Substitutions in an antibody Fv against an AraC/XylS-type helix-turn-helix protein

The surface this antibody Fv covers is mostly helical, with short connecting loops, and mixes hydrophobic side chains with polar and basic ones. It belongs to an HTH araC/xylS-type domain-containing protein from Hyphomicrobiales. Every structure here is a prediction, and every statement about binding is inferred from those models, with nothing measured.

The target sequence is: MSLRSFTRHFKKKTGTTFTQRLLNHRLAAAQRLLETSSCSIEQVADLAGFGSTVSLRQHFTRAFSISPASYRRQFKSSPISEAA

The starting Fv is: VH: QVQLVQSGAEVKKPGSSVKVSCKASGGTFDNYVIGWVRQAPGQGLEWVGSVNVLFRFRNYARKFQGRVTITADKSSNIAYMELTSLRFEDTAVYYCARTEVKPPGTDSDSEGEDGEVWGQGTTVTVSS VL: QSALTQPPSASGSPGQSVTISCTGTYNDIGENDWVSWYQQHAGKVPKLMIFETSKRPSGVPDRFSGSKSGNTASLTVSGLQAEDEADYYCSSFDLGINEYVFGGGTKLTVL

The two are predicted to dock like this:
Amino acid sequence: MSLRSFTRHFKKKTGTTFTQRLLNHRLAAAQRLLETSSCSIEQVADLAGFGSTVSLRQHFTRAFSISPASYRRQFKSSPISEAA
Amino acid sequence: QVQLVQSGAEVKKPGSSVKVSCKASGGTFDNYVIGWVRQAPGQGLEWVGSVNVLFRFRNYARKFQGRVTITADKSSNIAYMELTSLRFEDTAVYYCARTEVKPPGTDSDSEGEDGEVWGQGTTVTVSS
Amino acid sequence: QSALTQPPSASGSPGQSVTISCTGTYNDIGENDWVSWYQQHAGKVPKLMIFETSKRPSGVPDRFSGSKSGNTASLTVSGLQAEDEADYYCSSFDLGINEYVFGGGTKLTVL
């Protein structure tokens, strides 16, 4: 089974690609670190598995419509609130 | 194949509220961003805000902050936009759009078709 | 006032090329590659023609192309056809205010 064929079957069964599920896992880890730690943005990128701050910023901003630094600033300046 | 079907036109008085719904048919909101864009008569497009359903995070244009709430209900596949303290300038067509957040270097088979789907629009008229 | 500046109109003859500009700032166009272009025929919903500055969704003809230089993005429509007559909007994400922003729109007329 080719990678493309596997990806298509996986998406059909789960509603997402394997690559998308891995990205979602990394974004969830970054979100948690931004909310619960004082790690630098560089440390967040490394610990969440993005490999660089550029990669973290790009993916996080696409998903959240806010930069990681701004997310942390917004989160910490407000009491923990219900998102979405 | 996915369709977004929005609630019907509304006529509202200034100071009241409106809640527009957007239902996904033939798909889900999981792993997507649901955005709301409006267009006043004879005017351009204007972003109102969005919600990421998976991460339960919302972001609104500062212009609407404090007056807008965007939500999504996974179990019913319905997203909502509620706008309060309506003004005459809120008269517009309100669109919902579903956008997939894709990893870099993604398979081209999914980029265009799964990337963005728009609802038909909901006309909201604010009139006294 | 639109955050991104587009010419209010553009025109070209069938078979020719037209380029529509979209000028912003470093925070919205210069720094990132999230420029999108939307086509809207009268009375219709907007249709995504370009995303991530230069990528085409499936089903959009390759005569539609996008690029940017500095703080200006461009949509080029080559081989102009009558059906291309529509309003065109650019959009991007403004990293300074964390909002999606749109241009004011360009009415493209096919002569």
């Amino acid at each position: 089974m080719s990678l493309r064929s596997f990806t298509r079957h996986f998406k059909k069964k789960t509603g997402t690609t394997f690559t998308q599920r891995l990205l979602n896992h990394r974004l969830a880890a970054a979100q948690r670190l931004l909310e619960t730690s004082s790690c630098s943005i560089e440390q967040v990128a490394d610990l969440a598995g993005f490999g660089s701050t550029v990669s973290l910023r790009q993916h996080f901003t696409r998903a959240f419509s806010i930069s990681p630094a701004s997310y942390r600033r917004q989160f910490k300046s407000s009491p923990i609130s219900e998102a979405a | 194949q996915v369709q977004l079907v929005q609630s019907g036109a509304e006529v509202k008085k200034p100071g009241s509220s409106v809640k527009v719904s957007c239902k996904a048919s033939g798909g889900t909101f999981d792993n997507y961003v649901i955005g709301w864009v409006r267009q006043a008569p004879g005017q351009g497009l204007e972003w109102v805000g969005s919600v990421n359903v998976l991460f339960r995070f919302r972001n609104y244009a500062r212009k609407f902050q404090g007056r807008v709430t965007i939500t999504a209900d996974k179990s019913s596949n319905i997203a909502y936009m509620e706008l309060t303290s309506l003004r005459f300038e809120d008269t517009a067509v309100y669109y919902c759009a579903r956008t997939e957040v894709k990893p870099p270097g993604t398979d081209s088979d999914s980029e265009g078709e799964d990337g963005e789907v728009w609802g038909q629009g909901t006309t909201v008229t604010v009139s006294s | 006032q639109s955050a991104l500046t587009q010419p209010p109109s553009a025109s070209g003859s069938p078979g020719q090329s037209v380029t529509i500009s979209c000028t912003g700032t470093y925070n919205d166009i210069g720094e990132n590659d999230w420029v999108s272009w939307y086509q809207q025929h009268a009375g219709k919903v907007p249709k995504l023609m370009i995303f991530e500055t230069s990528k085409r969704p499936s089903g959009v003809p390759d005569r539609f192309s996008g690029s940017k230089s500095g703080n200006t993005a461009s949509l080029t429509v080559s081989g102009l056809q009558a059906e291309d007559e529509a309003d065109y909007y650019c959009s991007s994400f403004d990293l300074g205010i964390n909002e999606y922003v749109f241009g004011g729109g360009t009415k493209l007329t096919v002569l």

Numbering runs sequentially along each chain, without an antibody scheme. Binder residues carry VH or VL, and all others are the target's. Each variant is compared with its parent, the best design up to that point. The first parent is the starting Fv, which cannot be placed reliably on the target.

The first variant pairs VH K102R with VH D107S, both in CDR-H3, and scores about level with the parent. The arginine only grazes L23, H59 and R62, and the serine finds no lasting partner. Trading one long cation for another near R62 seems to offer little, and neither substitution is kept.

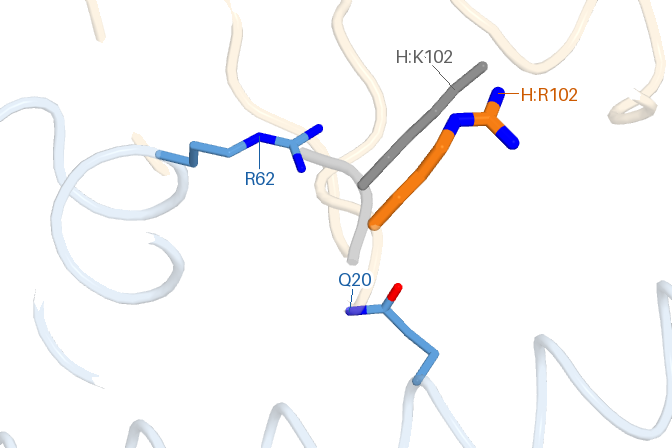
VH K102R beside Q20 and R62, with the old side chain gray, the new one orange and target residues blue, as in all the close-ups. Dashes in these pictures mark polar contacts in a single prediction; the text counts only contacts that most of the models share.

VH V33W, in CDR-H1, scores below the parent. The Fv has no trustworthy placement with either valine or the much bulkier tryptophan, so contacts cannot explain the drop.

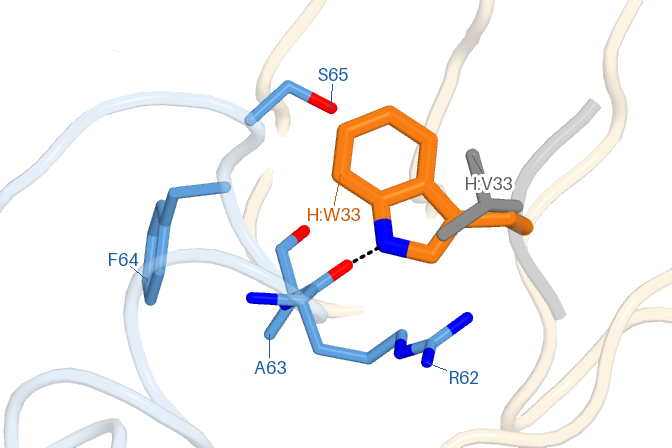
VH V33W with target residues R62, A63, F64 and S65.

Combining VH K102L in CDR-H3 with VL L95Y in CDR-L3 is predicted to boost binding greatly. A defined interface now appears, with the tyrosine lying against R57, T61 and S67 and the leucine brushing L23, H59 and R62. The ring offers a broad contact face, and losing the lysine may ease repulsion near R62, but the credit cannot be divided. Both substitutions enter the new parent.

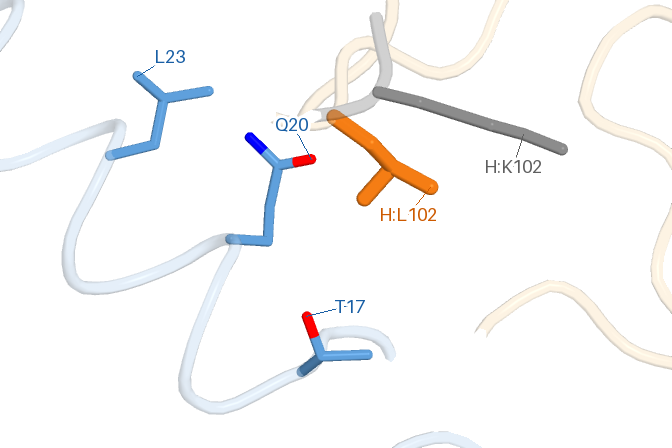
VH K102L with target residues T17, Q20 and L23.

With VH P103T, in CDR-H3, the score hardly moves. Proline rests on T19 and L23, whereas threonine just reaches H59. Its neighbours appear to compensate: VH L102 takes over T19 and L23, and the VH V101 backbone hydrogen-bonds to R62. The parent keeps its proline.

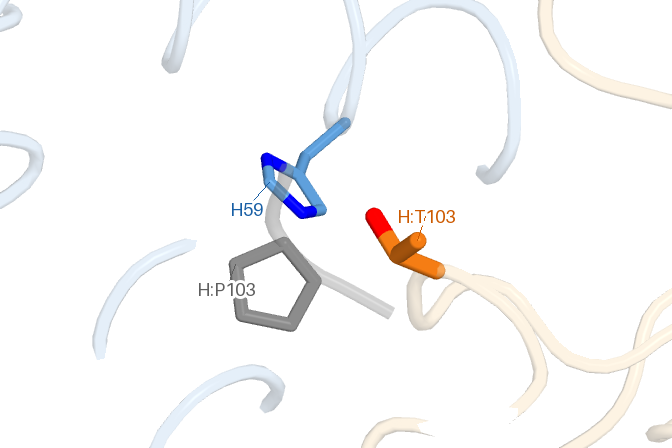
VH P103T near H59, with the old binder superimposed on the new pose.

VH N59L, in CDR-H2, scores far below the parent. The asparagine hydrogen-bonds to the backbone of S65, in a target loop, while leucine has no polar group and merely skims F64, S65 and Q74. The pose shifts, costing the VH N31 bond to N24 and the contacts of VH V33 and VH N52 with A63. New contacts with Q31, S65 and I66 do not make up for this, suggesting that the asparagine holds the Fv in register.

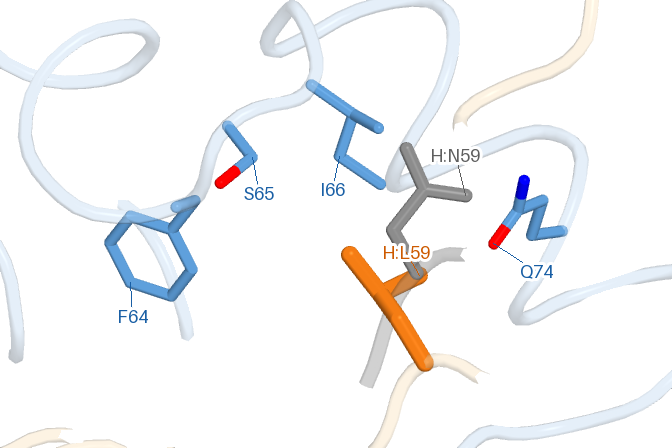
VH N59L among target residues F64, S65, I66 and Q74.

Together, VH L54N and VH F55L in CDR-H2 are predicted to diminish binding. VH L54 leans on N24, and its replacement leaves the interface. The phenylalanine spans N24, L27, A28 and F64, but the smaller leucine reaches only A63 and F64. A salt bridge from VH E100 to K11 also goes. Reduced hydrophobic coverage is a likely cause, though neither substitution can be blamed alone.

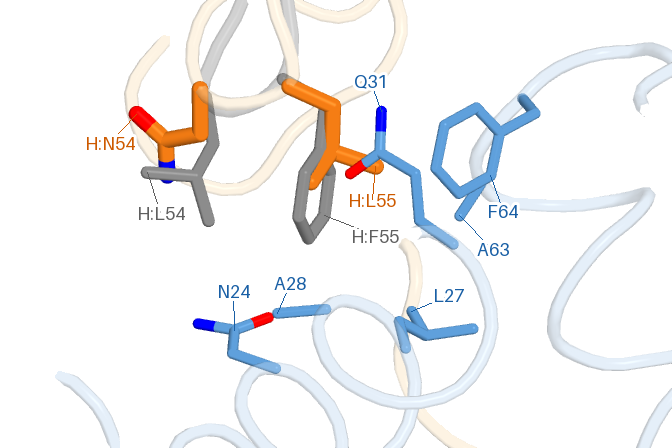
VH F55L and VH L54N with N24, L27, A28, Q31, A63 and F64.

VL Y100W, in CDR-L3, scores above the parent. Tyrosine sits at the fringe of T61, R62 and S65, whereas tryptophan hydrogen-bonds to S65, presumably through its indole NH. VH S50 gains a bond to the same serine, VH N31 meets Q20, and VH L102 replaces VH P103 against T19. Better pairing around S65 probably explains the gain, and the tryptophan is carried forward.

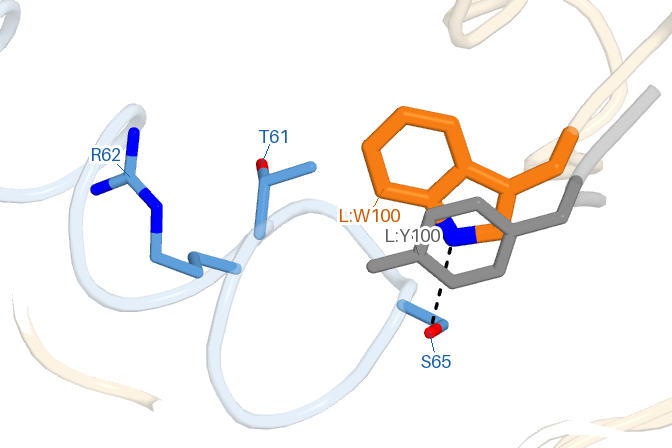
VL Y100W beside T61, R62 and S65.

Back in CDR-H2, VH N59D is predicted to diminish binding sharply. The bond to the S65 backbone gives way to a complex that cannot be modelled with any certainty. Aspartate is nearly the same shape as asparagine, but it is charged and cannot donate a hydrogen bond. Leucine cannot donate one either, which points to the amide as the feature that matters.

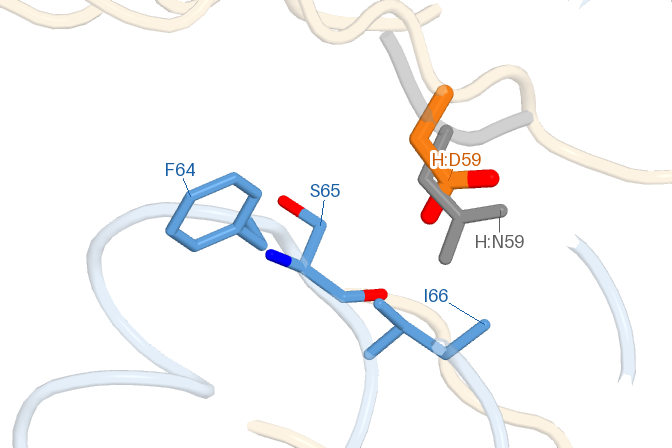
VH N59D with target residues F64, S65 and I66.

The charge reversal VH R56D, also in CDR-H2, scores above the parent. Neither side chain holds a persistent contact with the target, and the one addition is VH F55 reaching Q31, so contacts explain little. A less positive Fv may suit this arginine-rich target, or the loop may sit a little differently. This variant becomes the parent.

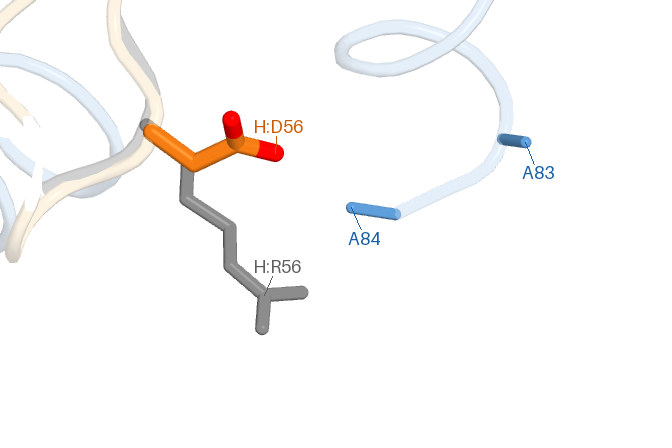
VH R56D with the target's C-terminal A83 and A84.

VH S108G, in CDR-H3, leaves predicted binding essentially unchanged. Serine rests against R4, and glycine hydrogen-bonds to it through the backbone instead. VH N31 also gains a bond to the G15 backbone, and VH Y32 one to K11. These extra bonds bring no net advantage, perhaps because glycine loosens the loop, and the serine stays.

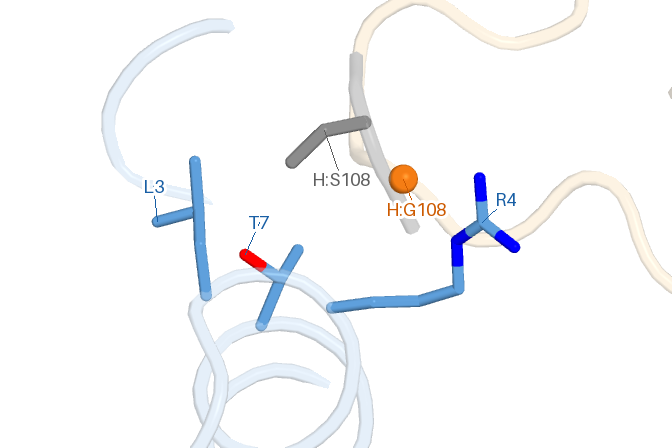
VH S108G near L3, R4 and T7.

Enlarging a CDR-L3 ring with VL F93W gives a variant that scores below the parent. Tryptophan keeps the phenylalanine's contacts with T61 and S65 and adds I66. However, the bonds from VH S50 to S65 and from VL Y95 to T61 disappear, as does the VH P103 contact with R62. The larger ring seems to crowd well-placed neighbours.

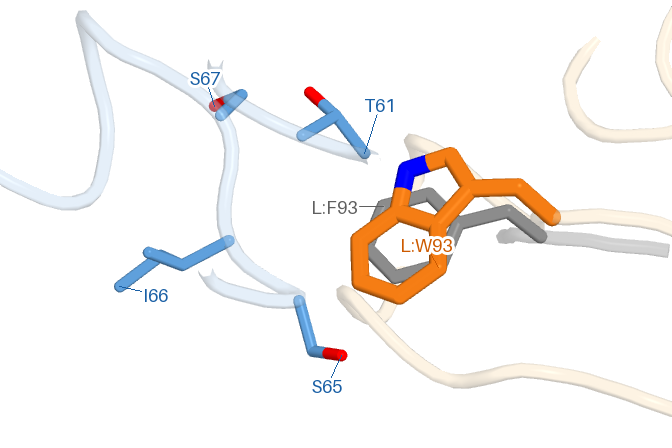
VL F93W against T61, S65, I66 and S67.

VH F55V in CDR-H2, made alongside VH D107H in CDR-H3, is predicted to diminish binding. Valine retains only F64 from the ring's patch of N24, L27, A28, Q31 and F64. Histidine gives up the aspartate's hydrogen bond to T17 and its contacts with T17 and T19. Either loss could be responsible, although the earlier variant that shrank VH F55 also fell behind.

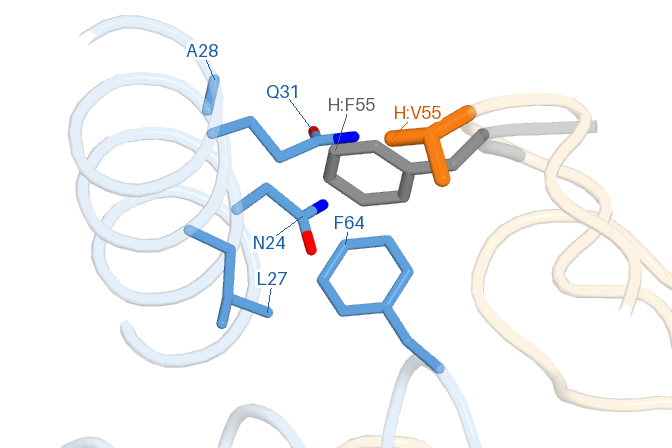
VH F55V with N24, L27, A28, Q31 and F64.

In CDR-L1, VL W34Q scores on a par with the parent. Tryptophan covers Q58, T61 and R62, while glutamine stays against Q58 and hydrogen-bonds to its backbone and to T61. VL F93 picks up I66, but VH N31 leaves Q20 and VH P103 leaves R62. Polar bonds apparently balance the lost aromatic surface, and the substitution is not adopted.

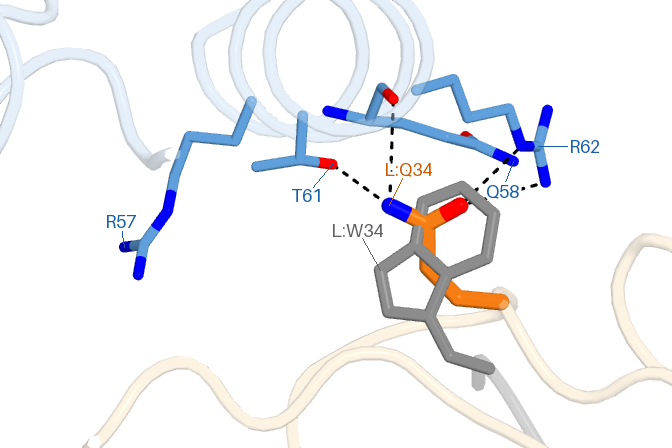
VL W34Q beside R57, Q58, T61 and R62.

VH N52D, in CDR-H2, falls far below the parent in score. The asparagine hydrogen-bonds to the A63 backbone and lies against F64, but with aspartate no dependable pose emerges. As at VH N59, a carboxylate probably cannot replace an amide facing the target's main chain, even though the target is basic overall.

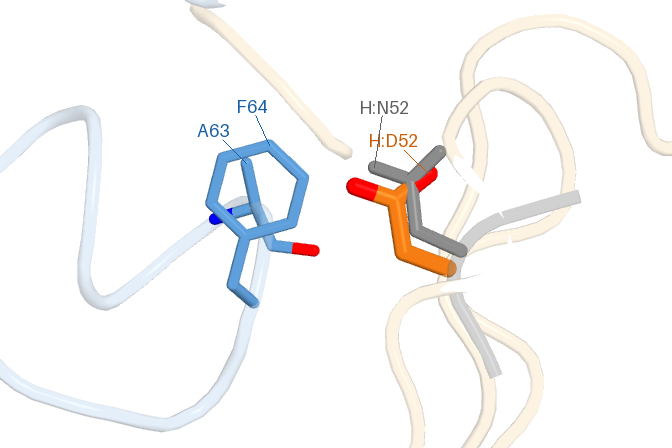
VH N52D near A63 and F64, with the variant superimposed on the earlier design's pose.

VH P103R, in CDR-H3, is predicted to diminish binding. Proline in this parent nestles against H59 and R62, and arginine exchanges those contacts for a hydrogen bond to Q58. VH N59 settles closer to S65, while VH F55 loses Q31. Since threonine was tolerated earlier, the trouble is more likely arginine's length or its charge near R62 than the loss of proline.

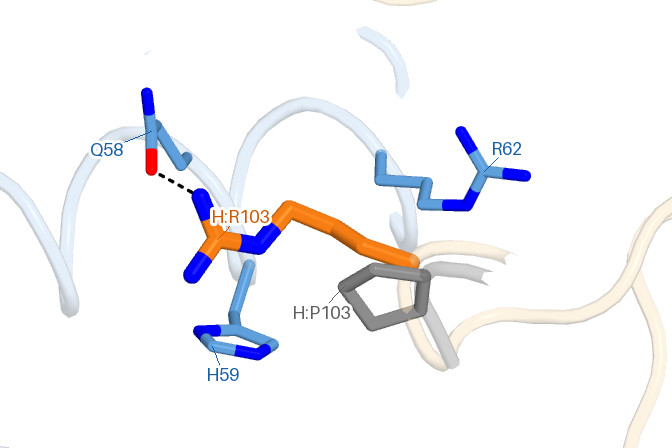
VH P103R with Q58, H59 and R62.

For VH D109Q, in CDR-H3, the score is much the same as the parent's. Aspartate lies against R8 and glutamine makes no consistent contact, so this interaction appears to contribute little. The parent is unchanged.

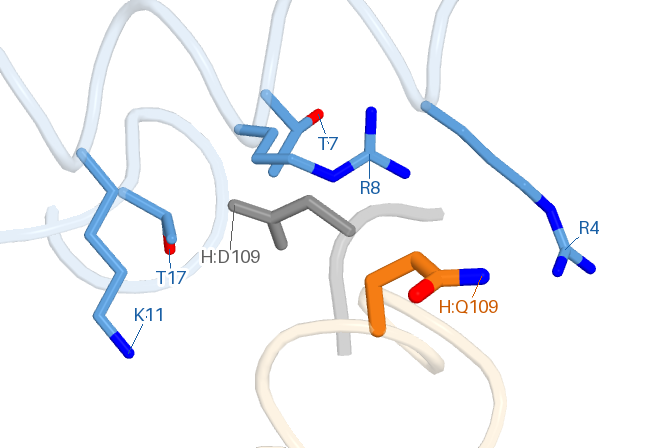
VH D109Q with R4, T7, R8, K11 and T17.

The best design overall carries VH R56D, VH K102L, VL L95Y and VL Y100W. It scores far above the starting Fv, and its interface is predicted with confidence.

Its sequence is: VH: QVQLVQSGAEVKKPGSSVKVSCKASGGTFDNYVIGWVRQAPGQGLEWVGSVNVLFDFRNYARKFQGRVTITADKSSNIAYMELTSLRFEDTAVYYCARTEVLPPGTDSDSEGEDGEVWGQGTTVTVSS VL: QSALTQPPSASGSPGQSVTISCTGTYNDIGENDWVSWYQQHAGKVPKLMIFETSKRPSGVPDRFSGSKSGNTASLTVSGLQAEDEADYYCSSFDYGINEWVFGGGTKLTVL

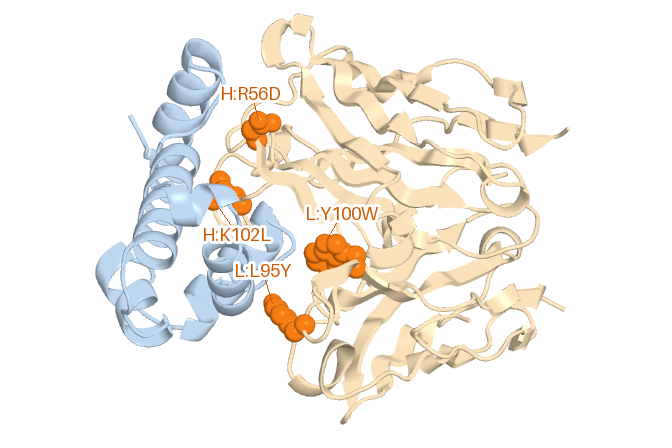
The whole final complex, with the target pale blue, the binder pale orange and side chains that differ from the start as orange spheres.

The predictions favor, above all, a binder that meets the target's A63 to S67 stretch with neutral hydrogen-bonding groups. VH N52 and VH N59 engage the backbone at A63 and S65, while VH S50 and VL W100 bond to S65. Aspartate at either asparagine, or leucine at VH N59, brings the steepest predicted losses.

Around that core, the models favor fitted rings and hydrophobic side chains: VH F55 across N24, L27, A28, Q31 and F64, VH F57 on F64, I66 and Y71, and VL Y95 along R57, T61 and S67. VH L102 suits T19, Q20 and L23, though its benefit is only seen together with that of VL Y95. Size matters in both directions, since variants that shrink VH F55 or enlarge VL F93 or VH V33 all score lower.

Arginine is best avoided in place of VH P103, and aspartate is preferred to arginine at VH position 56, outside the direct contacts. There is more freedom at VL W34, and at VH S108 and VH D109 by the target's R4 and R8, where the substitutions tried leave predicted binding about where it was.